The starting design is a nanobody modelled against an FAD dependent oxidoreductase from Geodermatophilaceae.

Target sequence: MTSVGIPRSTDVVVVGGGATGSAAAWWLARRGVGVVLLERVGPGYRPGTPRGRVDPALVAEGRRLWAELGQEAGQQMDPGTAVTVLQDAAAAHGAVIGHHRRVTAVLPDGDGVRARQAAGADVHARVAVVTAGDRTPALLGPGFLLPDRVSPVVLRRVVVGPAGGCGLVGAPAVGRVLADLALGQPGIPVPALTA

Starting nanobody: QVQLQESGGGLVQAGGSLRLSCAASGSIFSILIVGWYRQAPGKQRELVAHSVLEYFINYADSVKGRFTISRDNAKNTVYLQMNSLKPEDTAVYYCNALILPLGRGGDQYWGQGTQVTVSS

This is the structural model for those sequences.
Amino acid sequence: MTSVGIPRSTDVVVVGGGATGSAAAWWLARRGVGVVLLERVGPGYRPGTPRGRVDPALVAEGRRLWAELGQEAGQQMDPGTAVTVLQDAAAAHGAVIGHHRRVTAVLPDGDGVRARQAAGADVHARVAVVTAGDRTPALLGPGFLLPDRVSPVVLRRVVVGPAGGCGLVGAPAVGRVLADLALGQPGIPVPALTA
Amino acid sequence: QVQLQESGGGLVQAGGSLRLSCAASGSIFSILIVGWYRQAPGKQRELVAHSVLEYFINYADSVKGRFTISRDNAKNTVYLQMNSLKPEDTAVYYCNALILPLGRGGDQYWGQGTQVTVSS
């Protein structure tokens, strides 16, 4: 796959195409936000196992959202299928999905950010959503510390998804959280939002 | 314009309970993040409880099991239920919220604070 299809700039860049990153891209695209998702490998992402207790409200909301996507949610969901469904839904709303695009750093860039790729041009954005799990410190720099693997972290113009993952069933709900946090950052064009 | 207002502070004996409220007014799409902070005289402000929407809730070790954060999205209000209060919980309590208003980008807001005094 060539780099010719990846825009040089967007509103939000999503780094990591697992289930939560793909869900975040889906929600952002649904809301009319320009989105580029960059995933290091091809389809077939295997999600991390959540640690600690499972929030029943997160599971319930995830099941409802999977039903909107035409999927029957359960612990036996195929991870590759789940990611493909989310990425296809995001792309149907205009998100650009880039496989085999390894991001090596997420860096400040004026009043926004840039995602530096191992090969190809930087992608410039207003905000980054980083769902790279254990690779996150390598992307954000040596001083970055993830104090809680099960909660998102918000930095200036960077939203970091839970490092330990959230499981497939909850991913659409977590993706909505990450998308909303990204919209909460300054400078993103925000379409009229309704309740 | 969006504003936050805390309420529910007061004087209570050790072992007692209080419920703090943080009401957001204005045209609000979502209250994204809420943090309850406290500051005792001569001390730095510290995070007590943190909520990302209704799903991701964390507490300072000193209050785990005694304090509970909750929210009523229909009223745009966030609560801190404080049980088994101790004199060391005495402080001014502040809410901080990342709020996404209807029709524009999000921002952080602080309330003015409410005093909690726990007598021994």
């Amino acid at each position: 796959m060539t780099s010719v299809g990846i825009p040089r700039s967007t509103d939000v860049v999503v780094v990591g195409g697992g289930a939560t990153g793909s869900a975040a891209a889906w929600w952002l695209a649904r809301r009319g936000v320009g989105v580029v998702l960059l995933e290091r490998v091809g389809p077939g992402y295997r999600p991390g196992t959540p640690r600690g207790r499972v929030d029943p409200a997160l599971v319930a909301e995830g099941r409802r959202l999977w039903a909107e996507l035409g999927q029957e949610a359960g612990q036996q969901m195929d991870p590759g299928t789940a990611v493909t469904v989310l990425q296809d839904a995001a792309a149907a709303h205009g998100a650009v999905i880039g496989h085999h695009r390894r991001v090596t750093a997420v860096l400040p860039d004026g009043d926004g950010v840039r995602a530096r790729q191992a090969a190809g041009a930087d992608v410039h954005a207003r905000v980054a959503v980083v769902t790279a799990g254990d690779r996150t410190p390598a992307l954000l720099g040596p001083g970055f510390l993830l104090p809680d693997r099960v909660s998102p972290v918000v930095l200036r113009r960077v939203v970091v998804g839970p490092a330990g993952g959230c499981g497939l069933v909850g991913a659409p709900a977590v993706g909505r959280v990450l998308a909303d946090l990204a919209l909460g950052q300054p400078g993103i064009p925000v379409p009229a939002l309704t309740a | 314009q969006v504003q936050l207002q805390e309420s529910g502070g007061g004087l209570v004996q050790a072992g007692g309970s209080l419920r703090l409220s943080c009401a957001a007014s204005g045209s609000i799409f979502s209250i994204l993040i809420v943090g309850w902070y406290r500051q005792a005289p001569g001390k730095q402000r510290e995070l007590v409880a943190h909520s990302v929407l209704e799903y991701f809730i964390n507490y300072a070790d000193s209050v785990k099991g005694r304090f509970t954060i909750s929210r009523d999205n229909a009223k745009n209000t966030v609560y801190l239920q404080m049980n088994s209060l101790k004199p060391e919980d005495t402080a001014v309590y502040y809410c901080n919220a990342l709020i996404l208003p209807l029709g524009r980008g999000g921002d952080q807001y602080w309330g003015q604070g409410t005093q909690v005094t726990v007598s021994s």

Numbering runs sequentially along each chain, with no antibody scheme. All structures are computed, and every effect on binding is a prediction drawn from the modelled interface rather than a measurement.

The nanobody sits on the target through hydrophobic side chains. In CDR1, F29 meets target L193 and T194, L32 meets D180 and L181, and I33 meets V154 and L181. In CDR2, V52, L53, Y55 and F56 cover a target patch that includes L58, P152 and V177. In CDR3, L100 rests against target L183 and L193. Each mutant is made from the best design so far, called the template.

Problem: How would binding shift if the starting nanobody took on R104G?

Solution: It would probably strengthen greatly, and this mutant becomes the template. In CDR3, R104 only grazes target V190, and glycine makes little contact itself. However, neighbouring G103 gains a backbone hydrogen bond with V190, while binder F29 and N58 reach target R31 and R149. Glycine may let the loop settle closer.

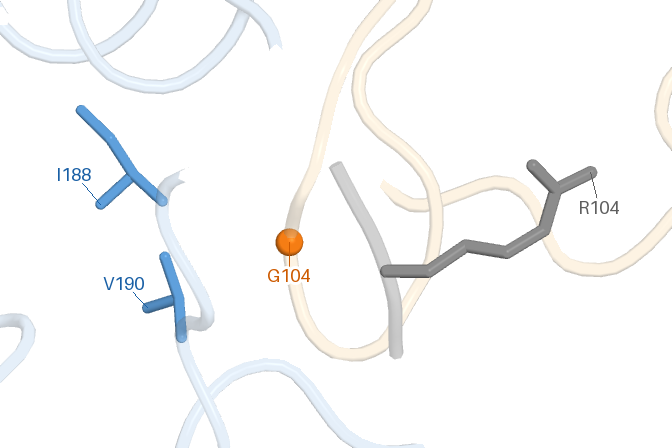
R104G beside target I188 and V190, with the old side chain gray, the new residue orange and the target blue. Only one of the repeated predictions is pictured each time, with dashes for its possible hydrogen bonds; the text follows the consensus of the predictions, so the two can differ.

Problem: Determine whether the I33E mutant retains, exceeds or falls short of the template's binding.

Solution: It is predicted to exceed it, and I33E is carried forward. This CDR1 position keeps target V154 but gives up L181, while binder L98 gains target G184. Glutamate forms no evident salt bridge, so the contacts do not clearly explain the gain.

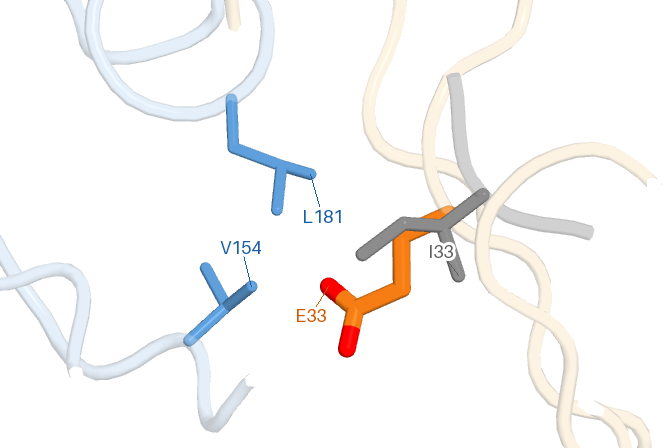
I33E with target V154 and L181.

Problem: Would the F56S mutant be preferred over the template for engaging the target?

Solution: No, the template is predicted to bind far better. Binder F56 lies against target L58, V150, S151 and P152, whereas the serine mutant cannot be placed reliably. A small polar side chain probably leaves this largely nonpolar patch uncovered.

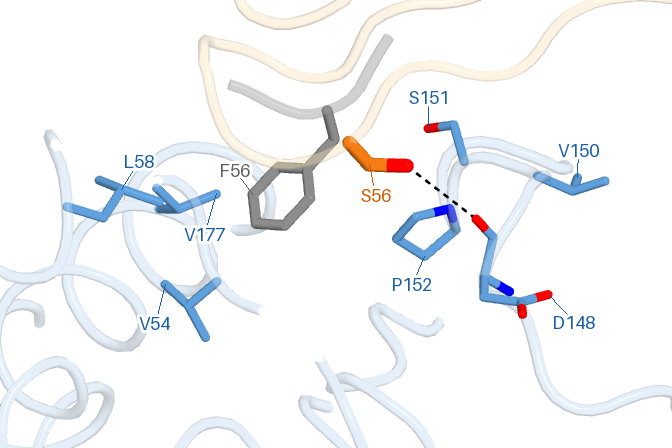
F56S among target L58, V150, S151, P152 and V177.

Problem: How would binding change if the nanobody took on G103L?

Solution: It would likely weaken sharply. The backbone of G103 hydrogen bonds with target V190 and L193, while leucine leans on target A192 instead. Binder L102 picks up the bond to L193, but G105 and D107 lose their own backbone bonds, suggesting that CDR3 slips out of alignment.

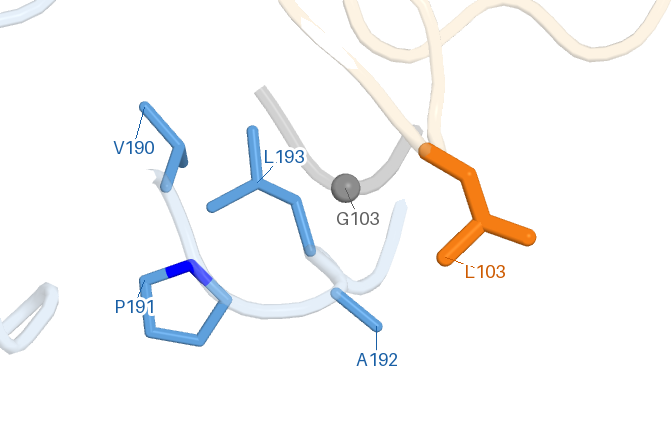
G103L near target V190, A192 and L193.

Problem: Does the D107Q mutant retain, exceed or fall short of the template's binding?

Solution: It is predicted to fall far short. The backbone hydrogen bond from D107 to target G184 dwindles to a faint contact, and binder G103 and G105 lose bonds to target V190 and I188. Aspartate may help indirectly by shaping CDR3.

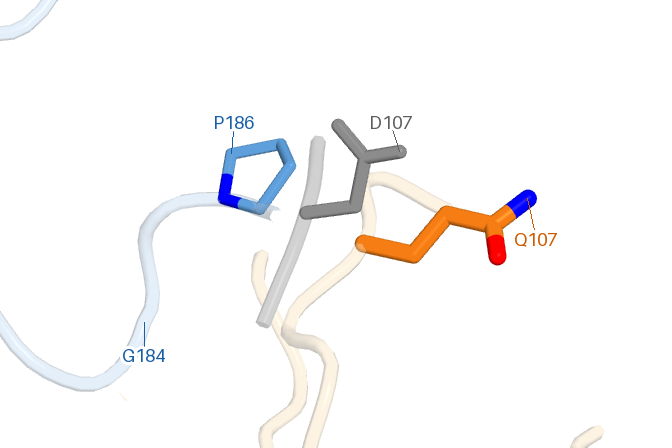
D107Q beside target G184 and P186.

Problem: Would the G105M mutant be preferred over the template?

Solution: No, its computed binding is much weaker. Methionine trades glycine's backbone hydrogen bond with target I188 for contact with G187, and binder G103 loses its bonds to target V190 and L193. The new packing apparently cannot repay the lost backbone pairing.

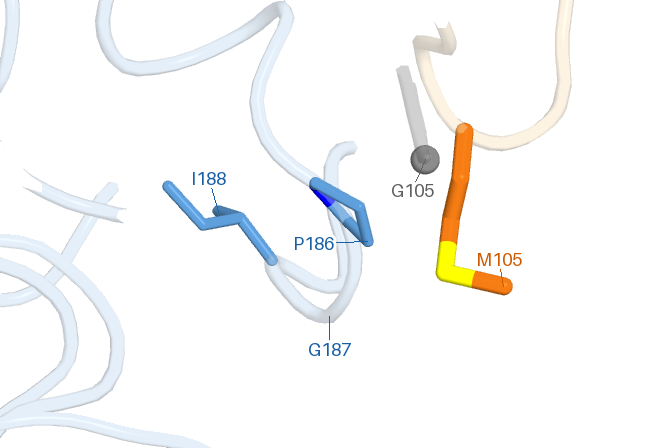
G105M with target P186, G187 and I188.

Problem: How would binding shift with the replacement F56W?

Solution: It would probably strengthen, and F56W joins R104G+I33E in the template. Tryptophan keeps the contacts with target L58, V150, S151 and P152, reaches V177, and hydrogen bonds to the V150 backbone. The larger ring and its NH donor seem to outweigh binder Y55 losing target A57.

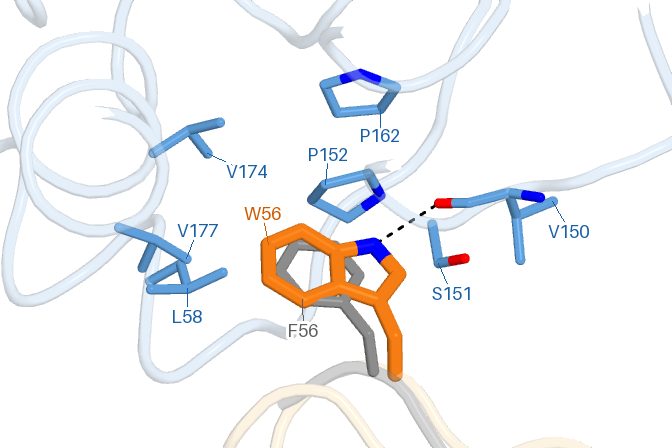
F56W among target L58, V150, S151, P152 and V177.

Problem: Determine whether the L98H mutant matches, exceeds or falls short of the template's binding.

Solution: It is expected to fall far short. In CDR3, L98 touches target G184, and histidine adds a hydrogen bond to that residue's backbone. Yet binder G103 and G105 lose their backbone bonds to the target, so accommodating the polar ring may displace the loop.

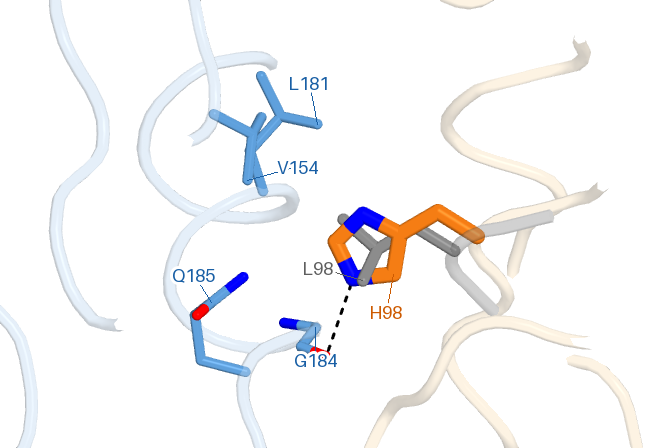
L98H near target V154, L181 and G184.

Problem: Would the G103N mutant be favored over the template for engaging the target?

Solution: No, the template is predicted to bind better. Asparagine gives up the backbone bonds to target V190 and L193 and only brushes A192. As with leucine, binder L102 takes over the L193 bond and G105 loses its bond to target I188. Polar and nonpolar side chains both appear disruptive here.

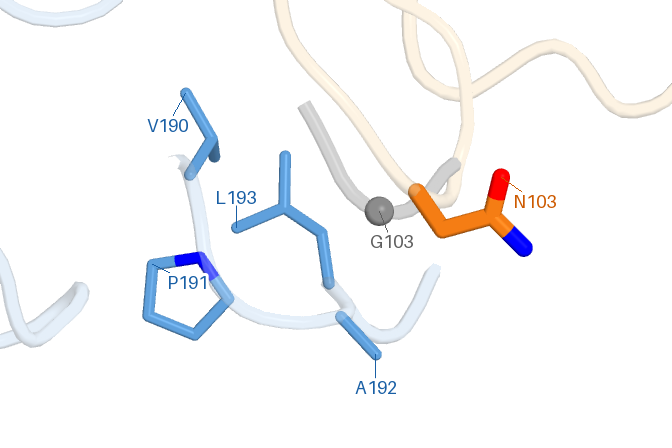
G103N beside target V190, A192 and L193.

Problem: What would happen to binding if the nanobody took on L32Y?

Solution: It would likely weaken greatly. L32 fits against D180 and L181 on a target helix, but with tyrosine no dependable binding arrangement emerges. The longer aromatic side chain may simply lack room.

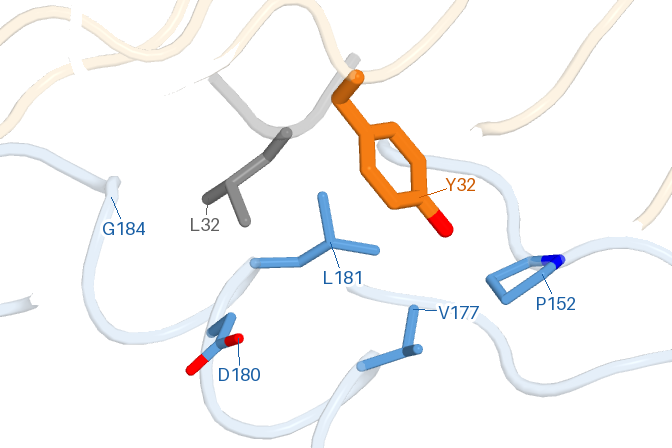
L32Y with target V177, D180 and L181.

Problem: Does the L100Y mutant retain, exceed or fall short of the template's binding?

Solution: Its modelled binding falls far short. Tyrosine still touches target L183 and L193, as leucine does, but contacts shift elsewhere. Despite some gains, binder F29, W56 and L102 lose target R31, V150 and T194, respectively. The extra bulk may nudge the whole nanobody.

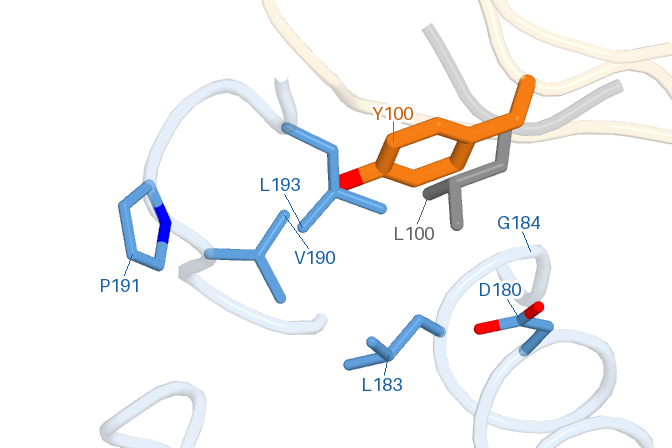
L100Y among target D180, L183 and L193.

Problem: Would the G106R mutant be preferred over the template?

Solution: No, the template is expected to bind far better. G106 makes a backbone hydrogen bond with target L183, and with arginine the nanobody's placement becomes uncertain. This part of CDR3 may need glycine's small size or its unusual backbone angles.

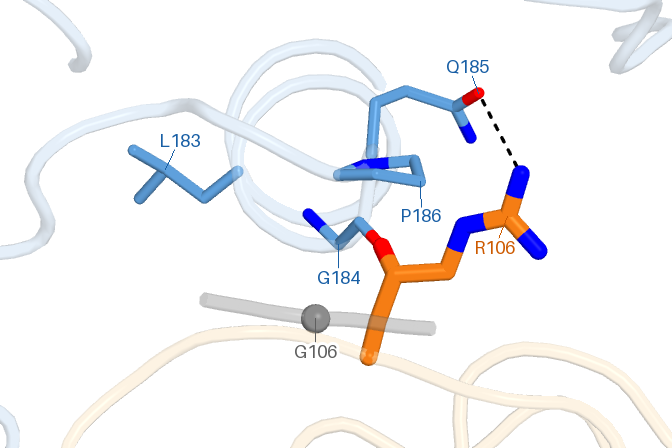
G106R near target L183, G184, Q185 and P186.

Problem: How would binding shift if the nanobody took on L100M?

Solution: It would likely weaken. Methionine keeps target L183 and L193 and adds D180, but binder G106 loses its backbone bond to L183, and F29 loses target R31. Leucine's compact, branched shape seems to matter beyond its hydrophobicity.

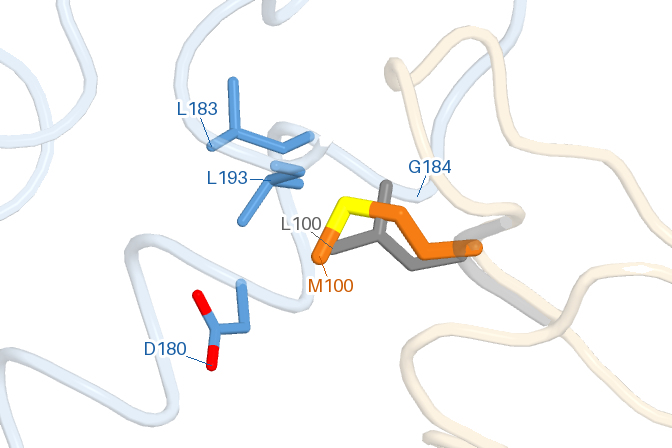
L100M with target D180, L183 and L193.

Problem: Determine whether the G105R mutant retains, exceeds or falls short of the template's binding.

Solution: It is predicted to fall short. Like glycine, arginine hydrogen bonds to the backbone of target I188, but binder G103 and G106 lose their backbone bonds. As with methionine, a long side chain here appears to unsettle its neighbours.

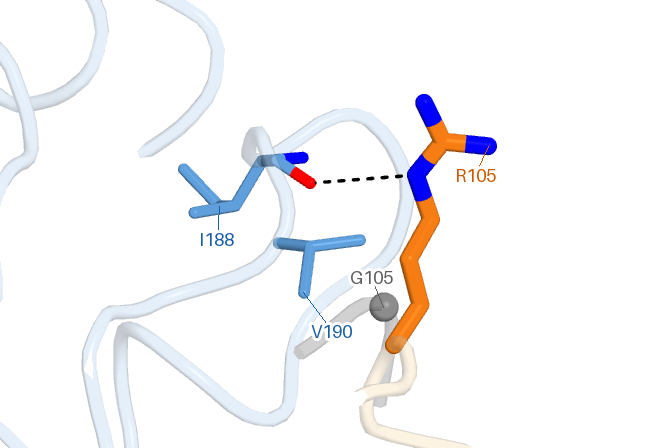
G105R beside target I188 and V190.

Problem: Would the G106Q mutant be favored over the template?

Solution: No, its predicted binding is far weaker. Where glycine pairs with the backbone of target L183, glutamine yields no trustworthy complex. Since neutral glutamine fares like arginine, losing glycine is a likelier cause than adding charge.

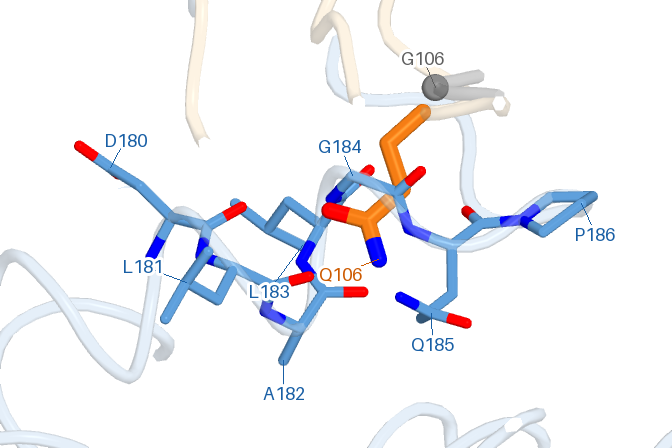
G106Q laid onto the template's pose, near target L183, G184 and Q185.

Problem: How would binding respond to the replacement L100E?

Solution: It would probably weaken sharply. Glutamate loses target L193 and scarcely reaches L183, plausibly because a charge is ill suited to these leucines. A new salt bridge from binder D107 to target R156 and a hydrogen bond from binder N58 to target S151 do not compensate.

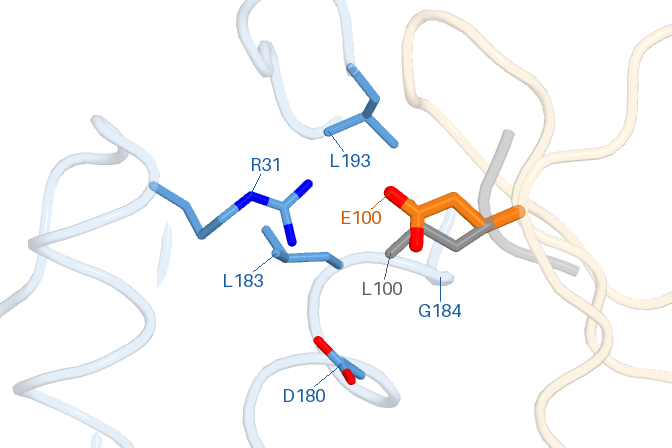
L100E among target D180, L183 and L193.

Problem: Does the G103P mutant match, exceed or fall short of the template's binding?

Solution: It is computed to fall far short. The backbone bonds to target V190 and L193 vanish, proline finds no lasting contact, and binder G105 loses its bond to target I188. Proline is rigid and lacks a backbone NH, which probably compounds the cost of replacing glycine.

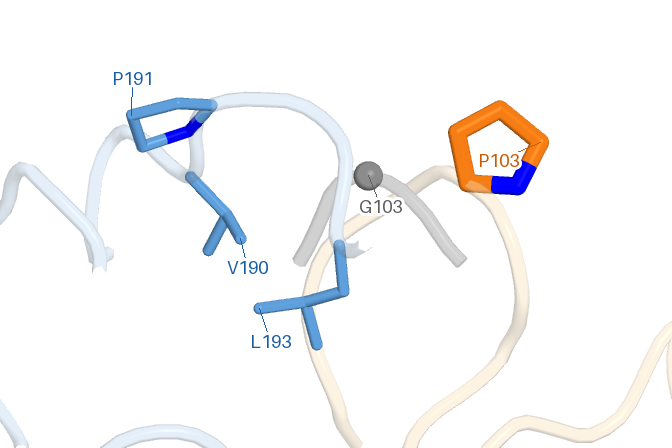
G103P near target V190, P191 and L193.

Problem: Would the L53Y mutant be preferred over the template for engaging the target?

Solution: No; their predicted binding is about the same, so L53 stays. Tyrosine keeps this CDR2 position's contact with target V177 and adds a hydrogen bond to D180. Binder H50 and N58 gain target R149, while F29 loses target R31. These changes may offset one another.

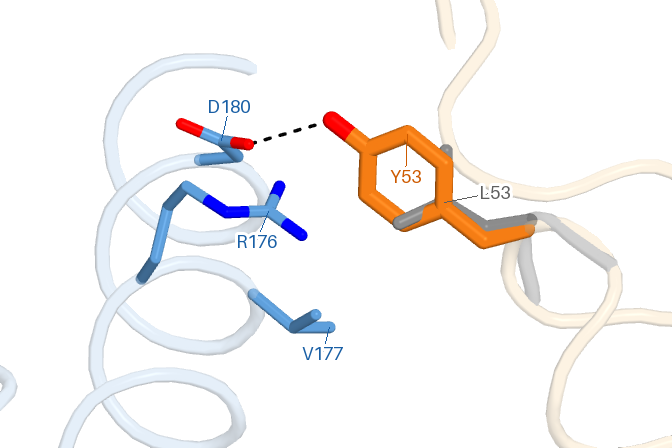
L53Y beside target R176, V177 and D180.

The best design overall is I33E+F56W+R104G, which has a confidently modelled interface and is predicted to bind far better than the starting nanobody.

Final sequence: QVQLQESGGGLVQAGGSLRLSCAASGSIFSILEVGWYRQAPGKQRELVAHSVLEYWINYADSVKGRFTISRDNAKNTVYLQMNSLKPEDTAVYYCNALILPLGGGGDQYWGQGTQVTVSS

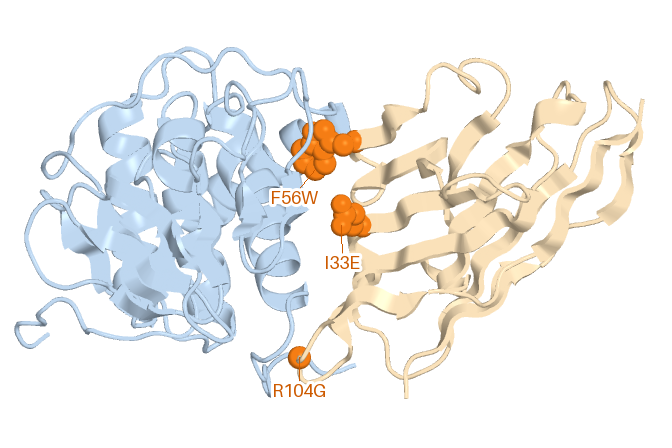
The whole final complex, with the target pale blue, the nanobody pale orange and the replacements I33E+F56W+R104G as orange spheres.

Against this target, the predictions favor hydrophobic anchors combined with a CDR3 that pairs backbone to backbone. Binder position 56 calls for a large aromatic, with tryptophan the best tried, to cover target L58, V150 to P152 and V177. Leucine suits position 32, against target D180 and L181, and position 100, against target L183 and L193. Position 53 accepts leucine or tyrosine, and position 33 prefers glutamate to isoleucine for unclear reasons.

In CDR3, the predictions favor glycine from 103 through 106, with L98 and D107 retained. This arrangement bonds binder G103 to target V190 and L193, G105 to target I188, G106 to target L183, and D107 to target G184. They disfavor side chains within that glycine run, a small polar residue at 56, added aromatic bulk at 32 or 100, and a negative charge at 100. In these models, a new local contact does not pay when it costs the loop its backbone hydrogen bonds.